# Variants of a minibinder against a peptidylprolyl isomerase

The binder covers a surface of its target, a peptidylprolyl isomerase, made up mostly of strands and loops, where aromatic and aliphatic side chains lie among charged ones. The binder is a helical protein of 89 residues. All structures and binding outcomes described here come from computational prediction, and none has been measured.

Target sequence: MGVTKQVLTPGNGTDKPKSGDNVSMVYTGWLEESGKPDNKGKQFDSSVGRGDGTFPVKIGTGQVIKGWDEGILSADGGMTLGEKCTLTISGDYAYGQRGYPGLIPPNATLIFDVELKGINGKKA

Starting binder sequence: MSEEIEELVRQGHELAERVVAAQEAGDEAEWKRLVRSVSLERLDAILDELEADFARLMDEGVNDKEERADLRIGIIFFRIIYRLRKKLQ

Predicted complex (target, then binder):
């Protein structure tokens, strides 16, 4: 259980975020559902649709779900600036047994498409 | 979180709960009515305020993980309502 990463678009290969960095992300999240295209069921959140579509995160500090901290910093060697990837995050690395009734079922596996747009003000 | 921000998060949870219940009951008229009860302009202002407060918590290094999670979930609920409201325009 944990997080797995499938790279969609490689980043620059050199600029990697570190724990404590301020990153700027674009993302969309779905509940996992077998039999759907790319196993993407119901979309529950996205940064797209308001402002410039980015979401600021201080990564590696537990301010977001564990699957994001690990997926961005470590999974498959960590993301680099400009990288787009799909993160598949098991429930224990997301919202756990609690979930959020009406939005995220208990122990739900989540699928996120994410793009690393910035690291401490350096933009892709 | 300020008392004002806590009230907004509570309102978002209440509205989202009612919308979900109406959707589960198949009451399309009711969940549309609920979503239309708040203007897109008001939702945008609420989201601006909540997102600014979340950024402040991140910049200040606040260690209250429950407070950050509650605020983030509140933001998610208002984003869902925002998207539904935008489609009903």
């Amino acid at each position: 259980m944990g997080v797995t990463k499938q790279v969609l678009t490689p980043g620059n290969g050199t600029d990697k975020p570190k724990s404590g960095d301020n990153v700027s992300m674009v993302y969309t999240g779905w509940l996992e559902e077998s039999g759907k295209p790319d196993n993407k069921g119901k979309q529950f959140d996205s940064s797209v649709g308001r402002g410039d579509g980015t979401f600021p995160v201080k990564i590696g500090t537990g301010q977001v779900i564990k699957g994001w901290d690990e997926g961005i910093l470590s999974a498959d060697g960590g993301m680099t600036l400009g990288e787009k990837c799909t993160l598949t995050i098991s429930g224990d690395y997301a919202y756990g047994q609690r979930g959020y009734p009406g939005l995220i079922p208990p122990n739900a596996t989540l699928i996120f498409d994410v793009e690393l747009k910035g690291i401490n003000g350096k933009k892709a | 979180m300020s008392e004002e921000i806590e009230e907004l998060v509570r309102q978002g949870h209440e509205l989202a709960e009612r919308v979900v219940a109406a959707q589960e009951a198949g009451d399309e008229a009711e969940w549309k009515r609920l979503v239309r009860s708040v203007s897109l302009e008001r939702l945008d202002a609420i989201l601006d305020e909540l997102e600014a407060d979340f950024a402040r918590l991140m910049d200040e290094g606040v260690n209250d993980k429950e407070e950050r999670a509650d605020l983030r979930i509140g933001i998610i609920f208002f984003r869902i309502i925002y998207r539904l409201r935008k489609k009903l325009q």

Each variant is made from the running best, initially the starting design, and compared with it. Target residues are always labelled as such, and all others belong to the binder.

(1) The predicted binding outcome for Leu47Asp+Asp48Tyr, relative to the starting design, is a loss. Before the edits, both helix 3 residues engage target Arg50, Leu47 through packing and Asp48 through a salt bridge. The variant cannot be placed reliably on the target, so its contacts are unknown. Removing a nonpolar surface and displacing a negative charge could each be costly.

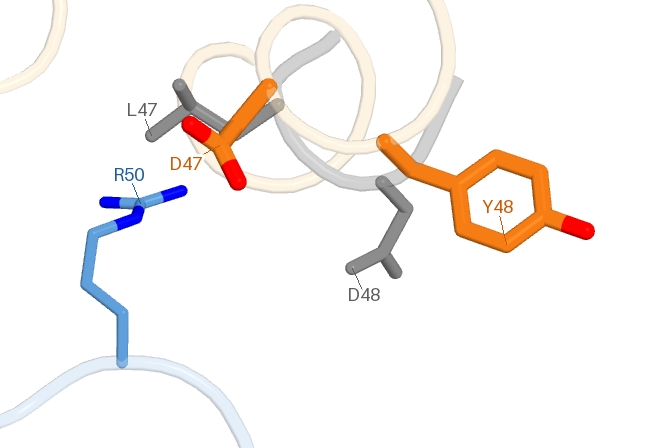
Leu47Asp+Asp48Tyr beside target Arg50, with old side chains in gray, new ones in orange and the target in blue. Throughout, dashed lines are the polar contacts of just the one model drawn; the text goes by what most predictions agree on, which may be fewer bonds.

(2) With Leu47Ala+Phe54Tyr, the modelled complex seems more loosely bound. In the running best, these helix 3 residues rest against target Arg50 and target Phe55, respectively. Alanine shortens the first side chain, and tyrosine adds a hydroxyl to a nonpolar contact. Either might be responsible, but there is no dependable model of the new interface.

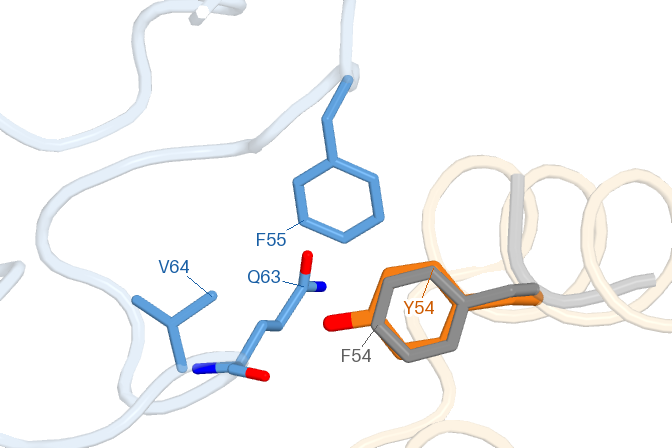
Phe54Tyr, overlaid on the earlier design's pose, with target Phe55, Gln63 and Val64.

(3) The Ala55Gln variant is predicted to be about the same as the running best in binding. Ala55, in helix 3, has no consistent partner, whereas the longer glutamine reaches target Pro56. That contact apparently adds little by itself, and the edit is not kept.

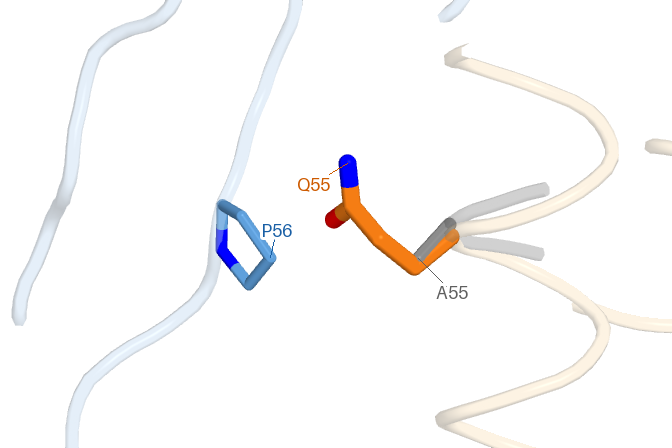
Ala55Gln with target Pro56.

(4) Given Asp48Trp, the variant is expected to fall short of the running best in binding the target. A bulky, uncharged ring replaces the helix 3 carboxylate that pairs with target Arg50, and the binder's placement becomes uncertain. Together with variant 1, this suggests that large aromatic residues suit position 48 poorly.

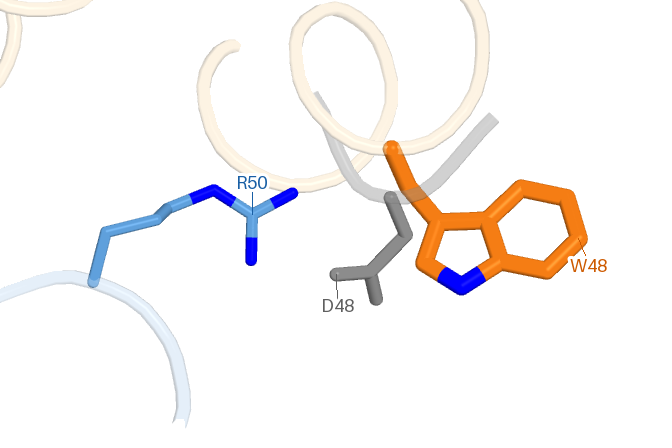
Asp48Trp with target Arg50.

(5) If the binder undergoes Phe77Val, its complex with the target is predicted to form about as readily. Phe77, in helix 4, lies against target Tyr100 and Leu103, while valine keeps no regular contact. Elsewhere, Asp70 gains a salt bridge to target Arg98, Arg79 meets target Phe55, and Phe54 shifts from target Phe55 to target Gln63. Arg68 stops packing against target Gln63, and Arg72 loses its hydrogen bond to target Tyr27. These changes may offset one another, and Phe77 stays.

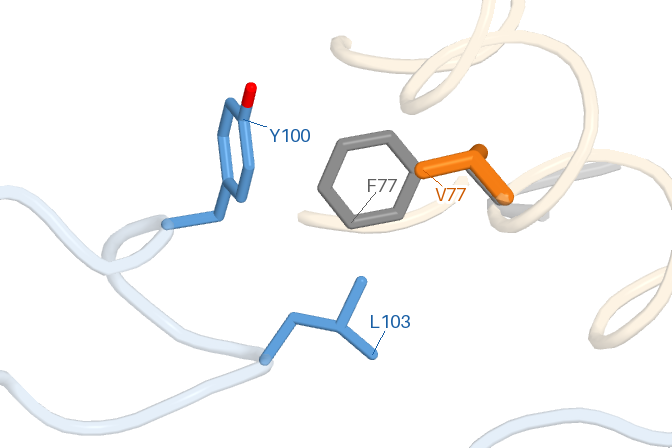
Phe77Val with target Tyr100 and Leu103.

(6) For Val20Leu, the computed binding outcome against the running best is a wash. Val20, in helix 1, grazes target Gly102, and leucine extends this marginal contact to target Lys42 and Leu103. Arg68 also loses its hydrogen bond to the backbone of target Gly62. The larger side chain seems to find no firm packing and is not adopted.

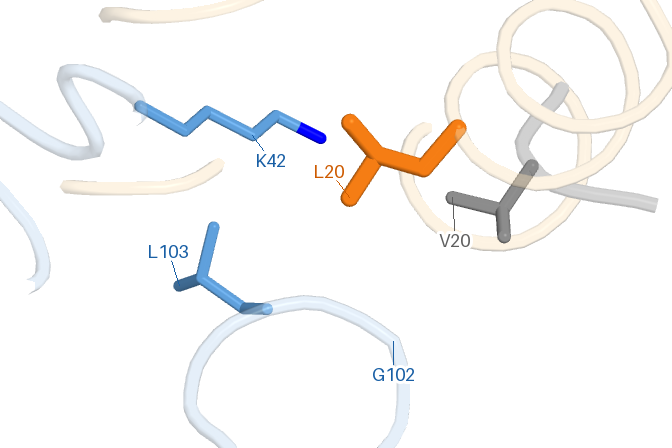
Val20Leu with target Lys42, Gly102 and Leu103.

(7) With Leu57Met+Tyr82Val, the predicted complex appears less tightly bound. Leu57, in helix 3, only brushes target Gln63, whereas Tyr82, in helix 4, lies against target Arg50. A small, branched valine would offer the arginine much less surface than a ring does. This is a plausible cause, but the edits are not separated and the variant has no reliable bound arrangement.

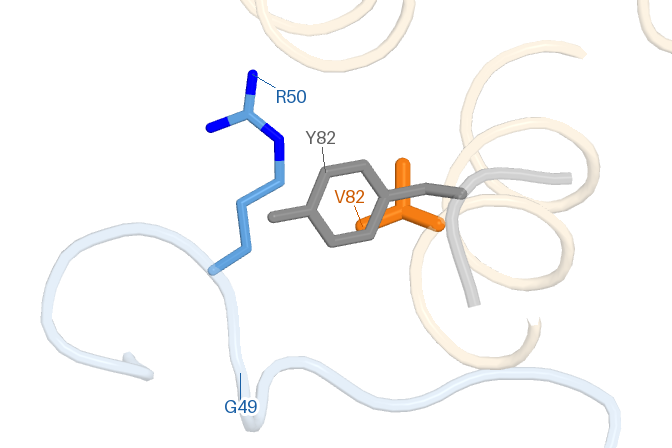
Tyr82Val with target Gly49 and Arg50.

(8) The Leu47Ala variant is a weaker predicted binder than the running best. Its contacts cannot be assigned with confidence, but it shows that this half of variant 2 is enough to produce a loss. All three variants lacking Leu47 fare worse, consistent with target Arg50 needing a sizeable nonpolar neighbour on helix 3.

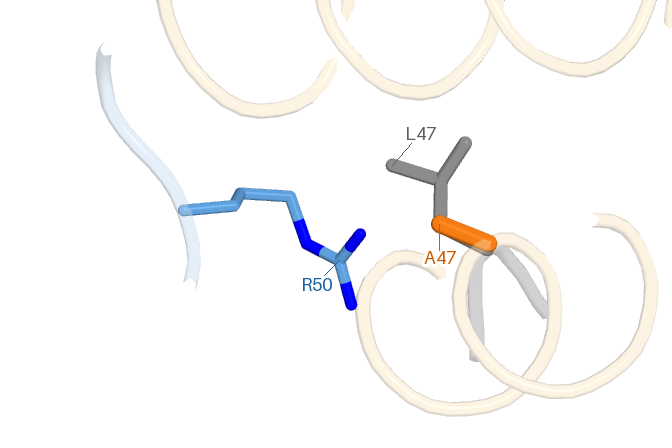
Leu47Ala, overlaid on the earlier design's pose, with target Arg50.

(9) Given Phe77Met, the variant is expected to roughly equal the running best in binding. The flexible, nonpolar methionine keeps the contact with target Leu103 and gives up the one with target Tyr100. As in variant 5, the ring at this helix 4 position seems dispensable. The starting design remains the running best.

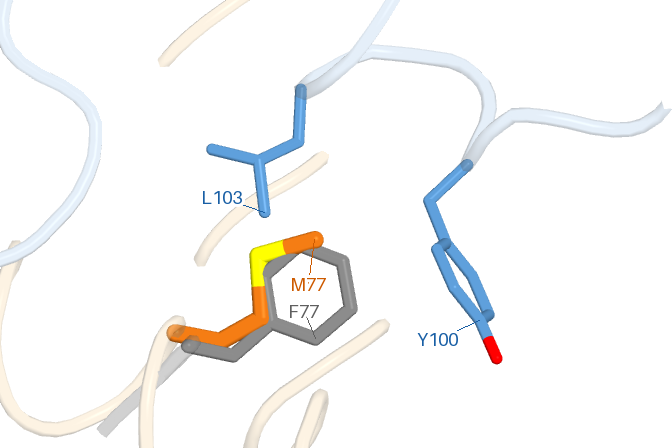
Phe77Met with target Tyr100 and Leu103.

(10) After Ala55Gln+Leu57Arg, the complex is predicted to form more readily. In helix 3, Gln55 again reaches target Pro56, while Arg57 gives up leucine's faint contact with target Gln63 and finds no stable partner. In helix 4, Asp70 gains a salt bridge to target Arg98 and Ile73 meets target Leu103. Since Ala55Gln alone is neutral, the gain seems to require Leu57Arg, although that residue's contacts do not explain why. Both edits are carried forward.

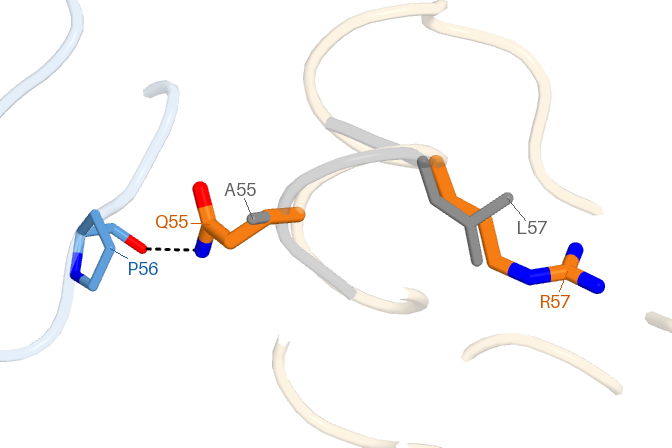
Ala55Gln+Leu57Arg with target Pro56.

(11) The predicted binding outcome for Ala69Asp, compared with the running best, is a large gain. Ala69, in helix 4, makes a backbone hydrogen bond to target Tyr100, whereas aspartate sits against both target Tyr95 and Tyr100. His13 also meets target Tyr100, and Arg68 gains a hydrogen bond to the backbone of target Val64. A short polar side chain may fit well beside the partly polar tyrosines and settle its neighbours. This apparently outweighs losing the Glu51 salt bridge to target Arg50 and the Met58 contact with target Lys58. The edit is kept.

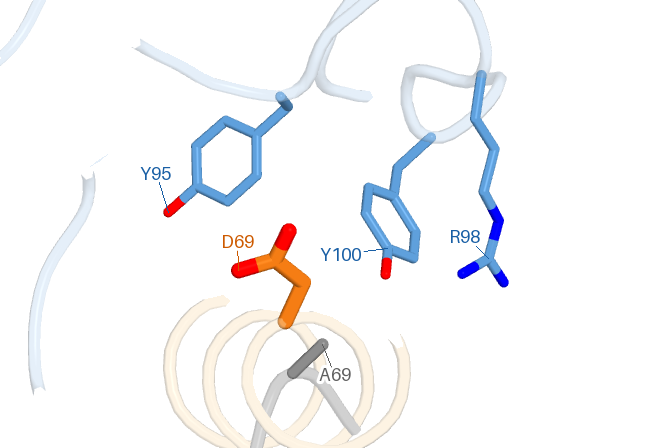
Ala69Asp with target Tyr95, Arg98 and Tyr100.

(12) With Asp48Glu, the modelled complex seems about as tightly bound. The longer acid trades the salt bridge to target Arg50 for a glancing contact, and Asp44 loses its backbone hydrogen bond to the same arginine. New packing of Val20 against target Gly102 and of Met58 against target Lys58 may compensate. The bridge from position 48 thus looks dispensable, so bulk or lost charge may better explain variant 4. Asp48 is retained.

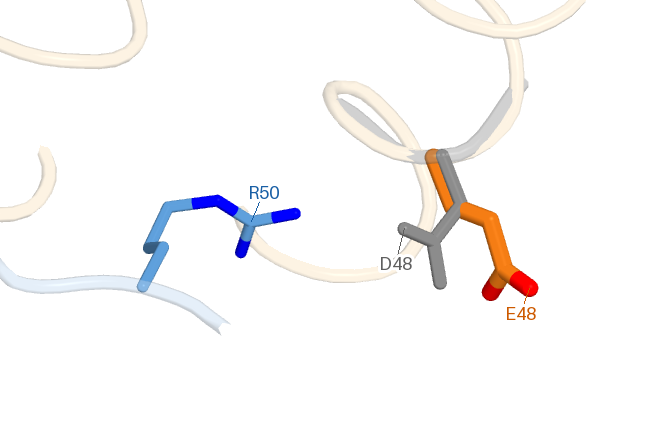
Asp48Glu with target Arg50.

(13) The Asp69Glu+Asp70Glu variant is predicted to be a far weaker binder than the running best. Glu69 hydrogen bonds to target Tyr100 instead of packing against target Tyr95 and Tyr100. Glu70 loses the aspartate's salt bridge to target Arg98 and both its hydrogen bonds to target Tyr100. The surrounding contacts gained and lost in variant 11 also revert. Because charge is unchanged, side-chain length probably matters on this part of helix 4, though each edit's share is unknown.

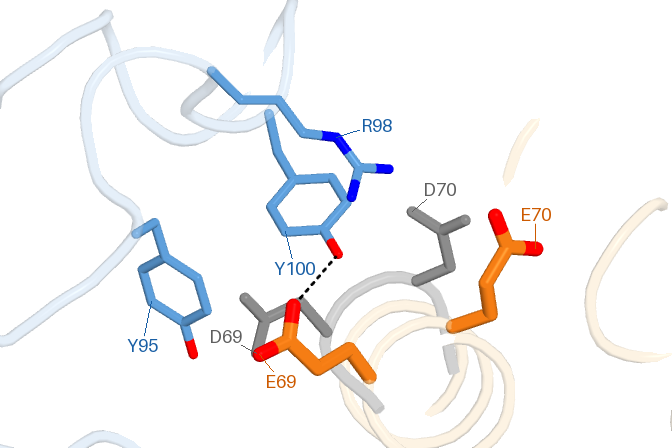
Asp69Glu+Asp70Glu with target Tyr95, Arg98 and Tyr100.

(14) Given Glu66Trp+Ile76Phe, the variant is expected to fall far short of the running best in binding. In helix 4, Glu66 skims target Arg98 and Tyr100, while Ile76 fits against target Phe44 and Asp45. Either larger ring could crowd the interface, and tryptophan also removes a negative charge near the target arginine. No trustworthy pose emerges to distinguish these possibilities.

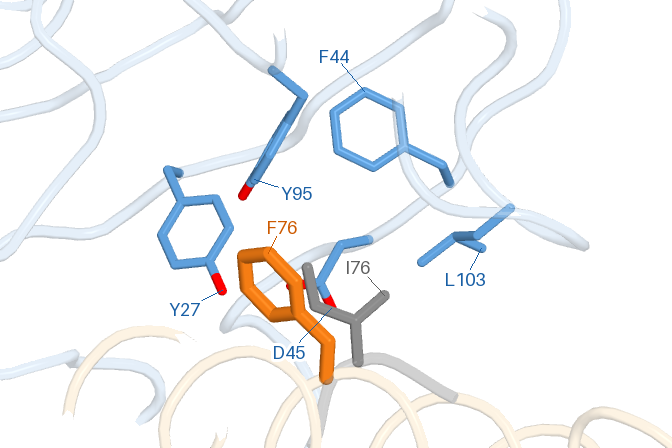
Ile76Phe with target Tyr27, Phe44, Asp45, Tyr95 and Leu103.

(15) If the binder undergoes Gln55Phe+Asp70Glu, its complex is predicted to form less readily. Gln55 only lightly touches target Pro56 and Gln63 in the running best, whereas phenylalanine packs against target Phe55 and Pro56. Glu70 keeps the salt bridge to target Arg98 but loses both hydrogen bonds to target Tyr100. The loss comes even though Glu51 pairs again with target Arg50 and Arg72 bonds to target Tyr27 and Asp45. Asp70Glu, shared with variant 13, is the likelier cause, but it is not tested alone.

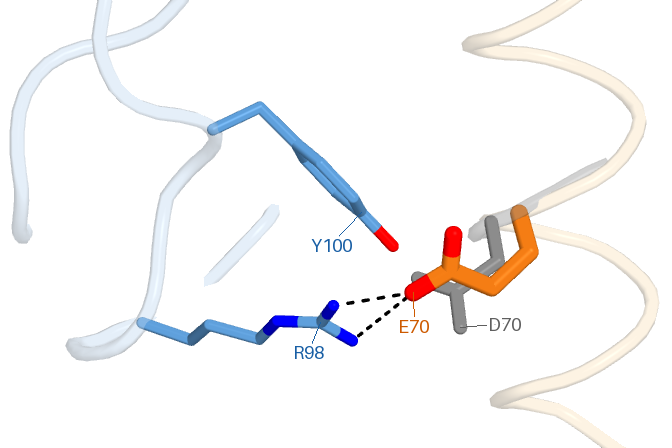
Asp70Glu with target Arg98 and Tyr100.

(16) For Glu24Asp+Arg72Met, the computed binding outcome against the running best is a gain. Neither acid at position 24, in helix 1, makes a lasting target contact. Arg72, in helix 4, bonds to target Tyr27 and Asp45 in the starting design, but in the running best it only rests against target Phe55. Methionine preserves that packing and may avoid the cost of an unpaired charge at the interface. Glu51 regains its bridge to target Arg50, and Met58 its contact with target Lys58. Neither edit can be credited alone, and both are carried forward.

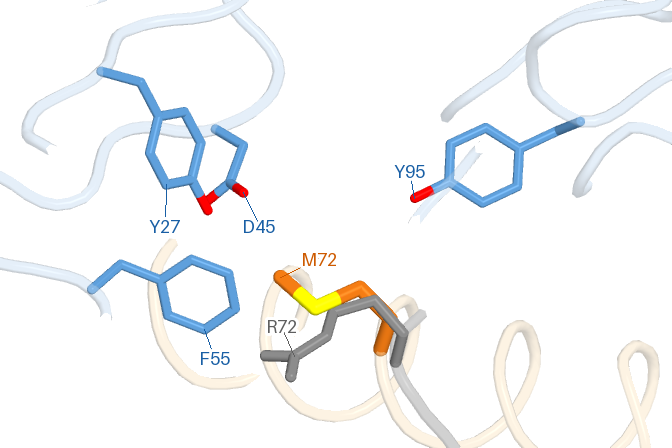
Arg72Met with target Tyr27, Asp45, Phe55 and Tyr95.

(17) With Ala16Gly, the modelled complex seems more tightly bound. Neither residue at this helix 1 position has a steady contact with the target, but Asp24, two turns along, now forms a salt bridge with target Lys42. Glycine usually destabilizes a helix, yet here removing the methyl group may let helix 1 adjust toward the target. The edit is kept.

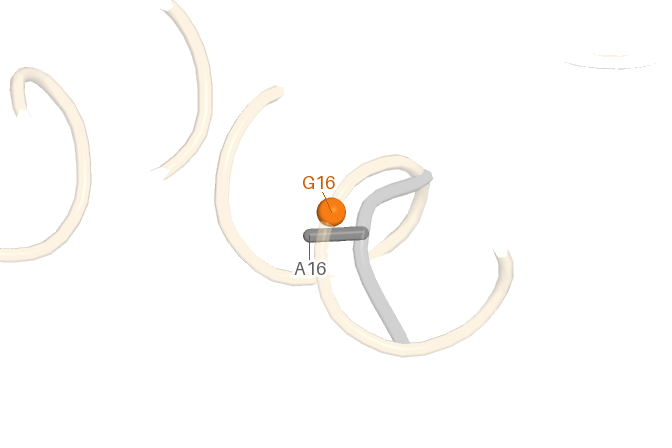
Ala16Gly, with no target residue close enough to be drawn.

The best design overall is variant 17, which carries Ala16Gly+Glu24Asp+Ala55Gln+Leu57Arg+Ala69Asp+Arg72Met. It is predicted to bind far better than the starting design, and its interface is modelled with confidence.

Final binder sequence: MSEEIEELVRQGHELGERVVAAQDAGDEAEWKRLVRSVSLERLDAILDELEADFQRRMDEGVNDKEERDDLMIGIIFFRIIYRLRKKLQ

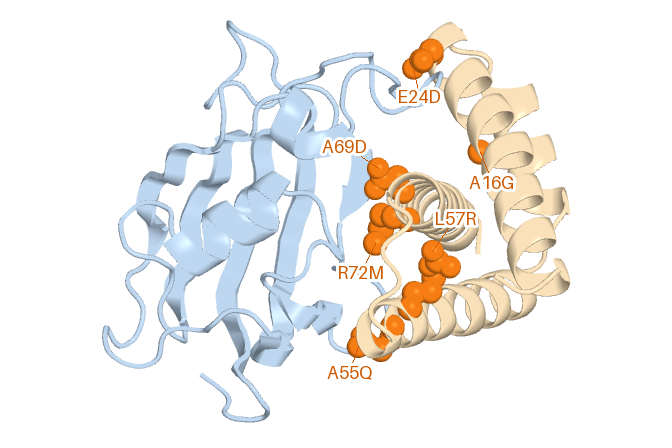
The final complex, with the target in pale blue, the binder in pale orange and side chains that differ from the start as orange spheres.

The predictions favor an interface carried by helices 3 and 4, with short acidic side chains at positions 69 and 70. Asp69 fits against target Tyr95 and Tyr100, and Asp70 bonds to target Arg98 and Tyr100. Around target Arg50, they favor nonpolar packing from Leu47, and probably Tyr82, alongside the acids Asp44, Asp48 and Glu51.

Between these sites, the favored design uses mostly nonpolar side chains: Phe54 and Met72 on target Phe55, Met58 on target Val57, Ile73 on target Tyr95 and Tyr100, and Ile76 on target Phe44. Arg68 bonds to the backbone of target Gly62 and Val64, and Arg79 to target Tyr27 and Asp45, though neither arginine is tested by an edit. Helix 1 adds support, with Asp24 reaching target Lys42 when position 16 is glycine. Positions 20 and 77 tolerate the nonpolar alternatives tried.

The predictions argue against shrinking Leu47 or placing a large aromatic residue at position 48. On the less certain evidence of paired edits, they also disfavor lengthening the acids at 69 and 70, adding rings at 66 and 76, and removing the ring at 82.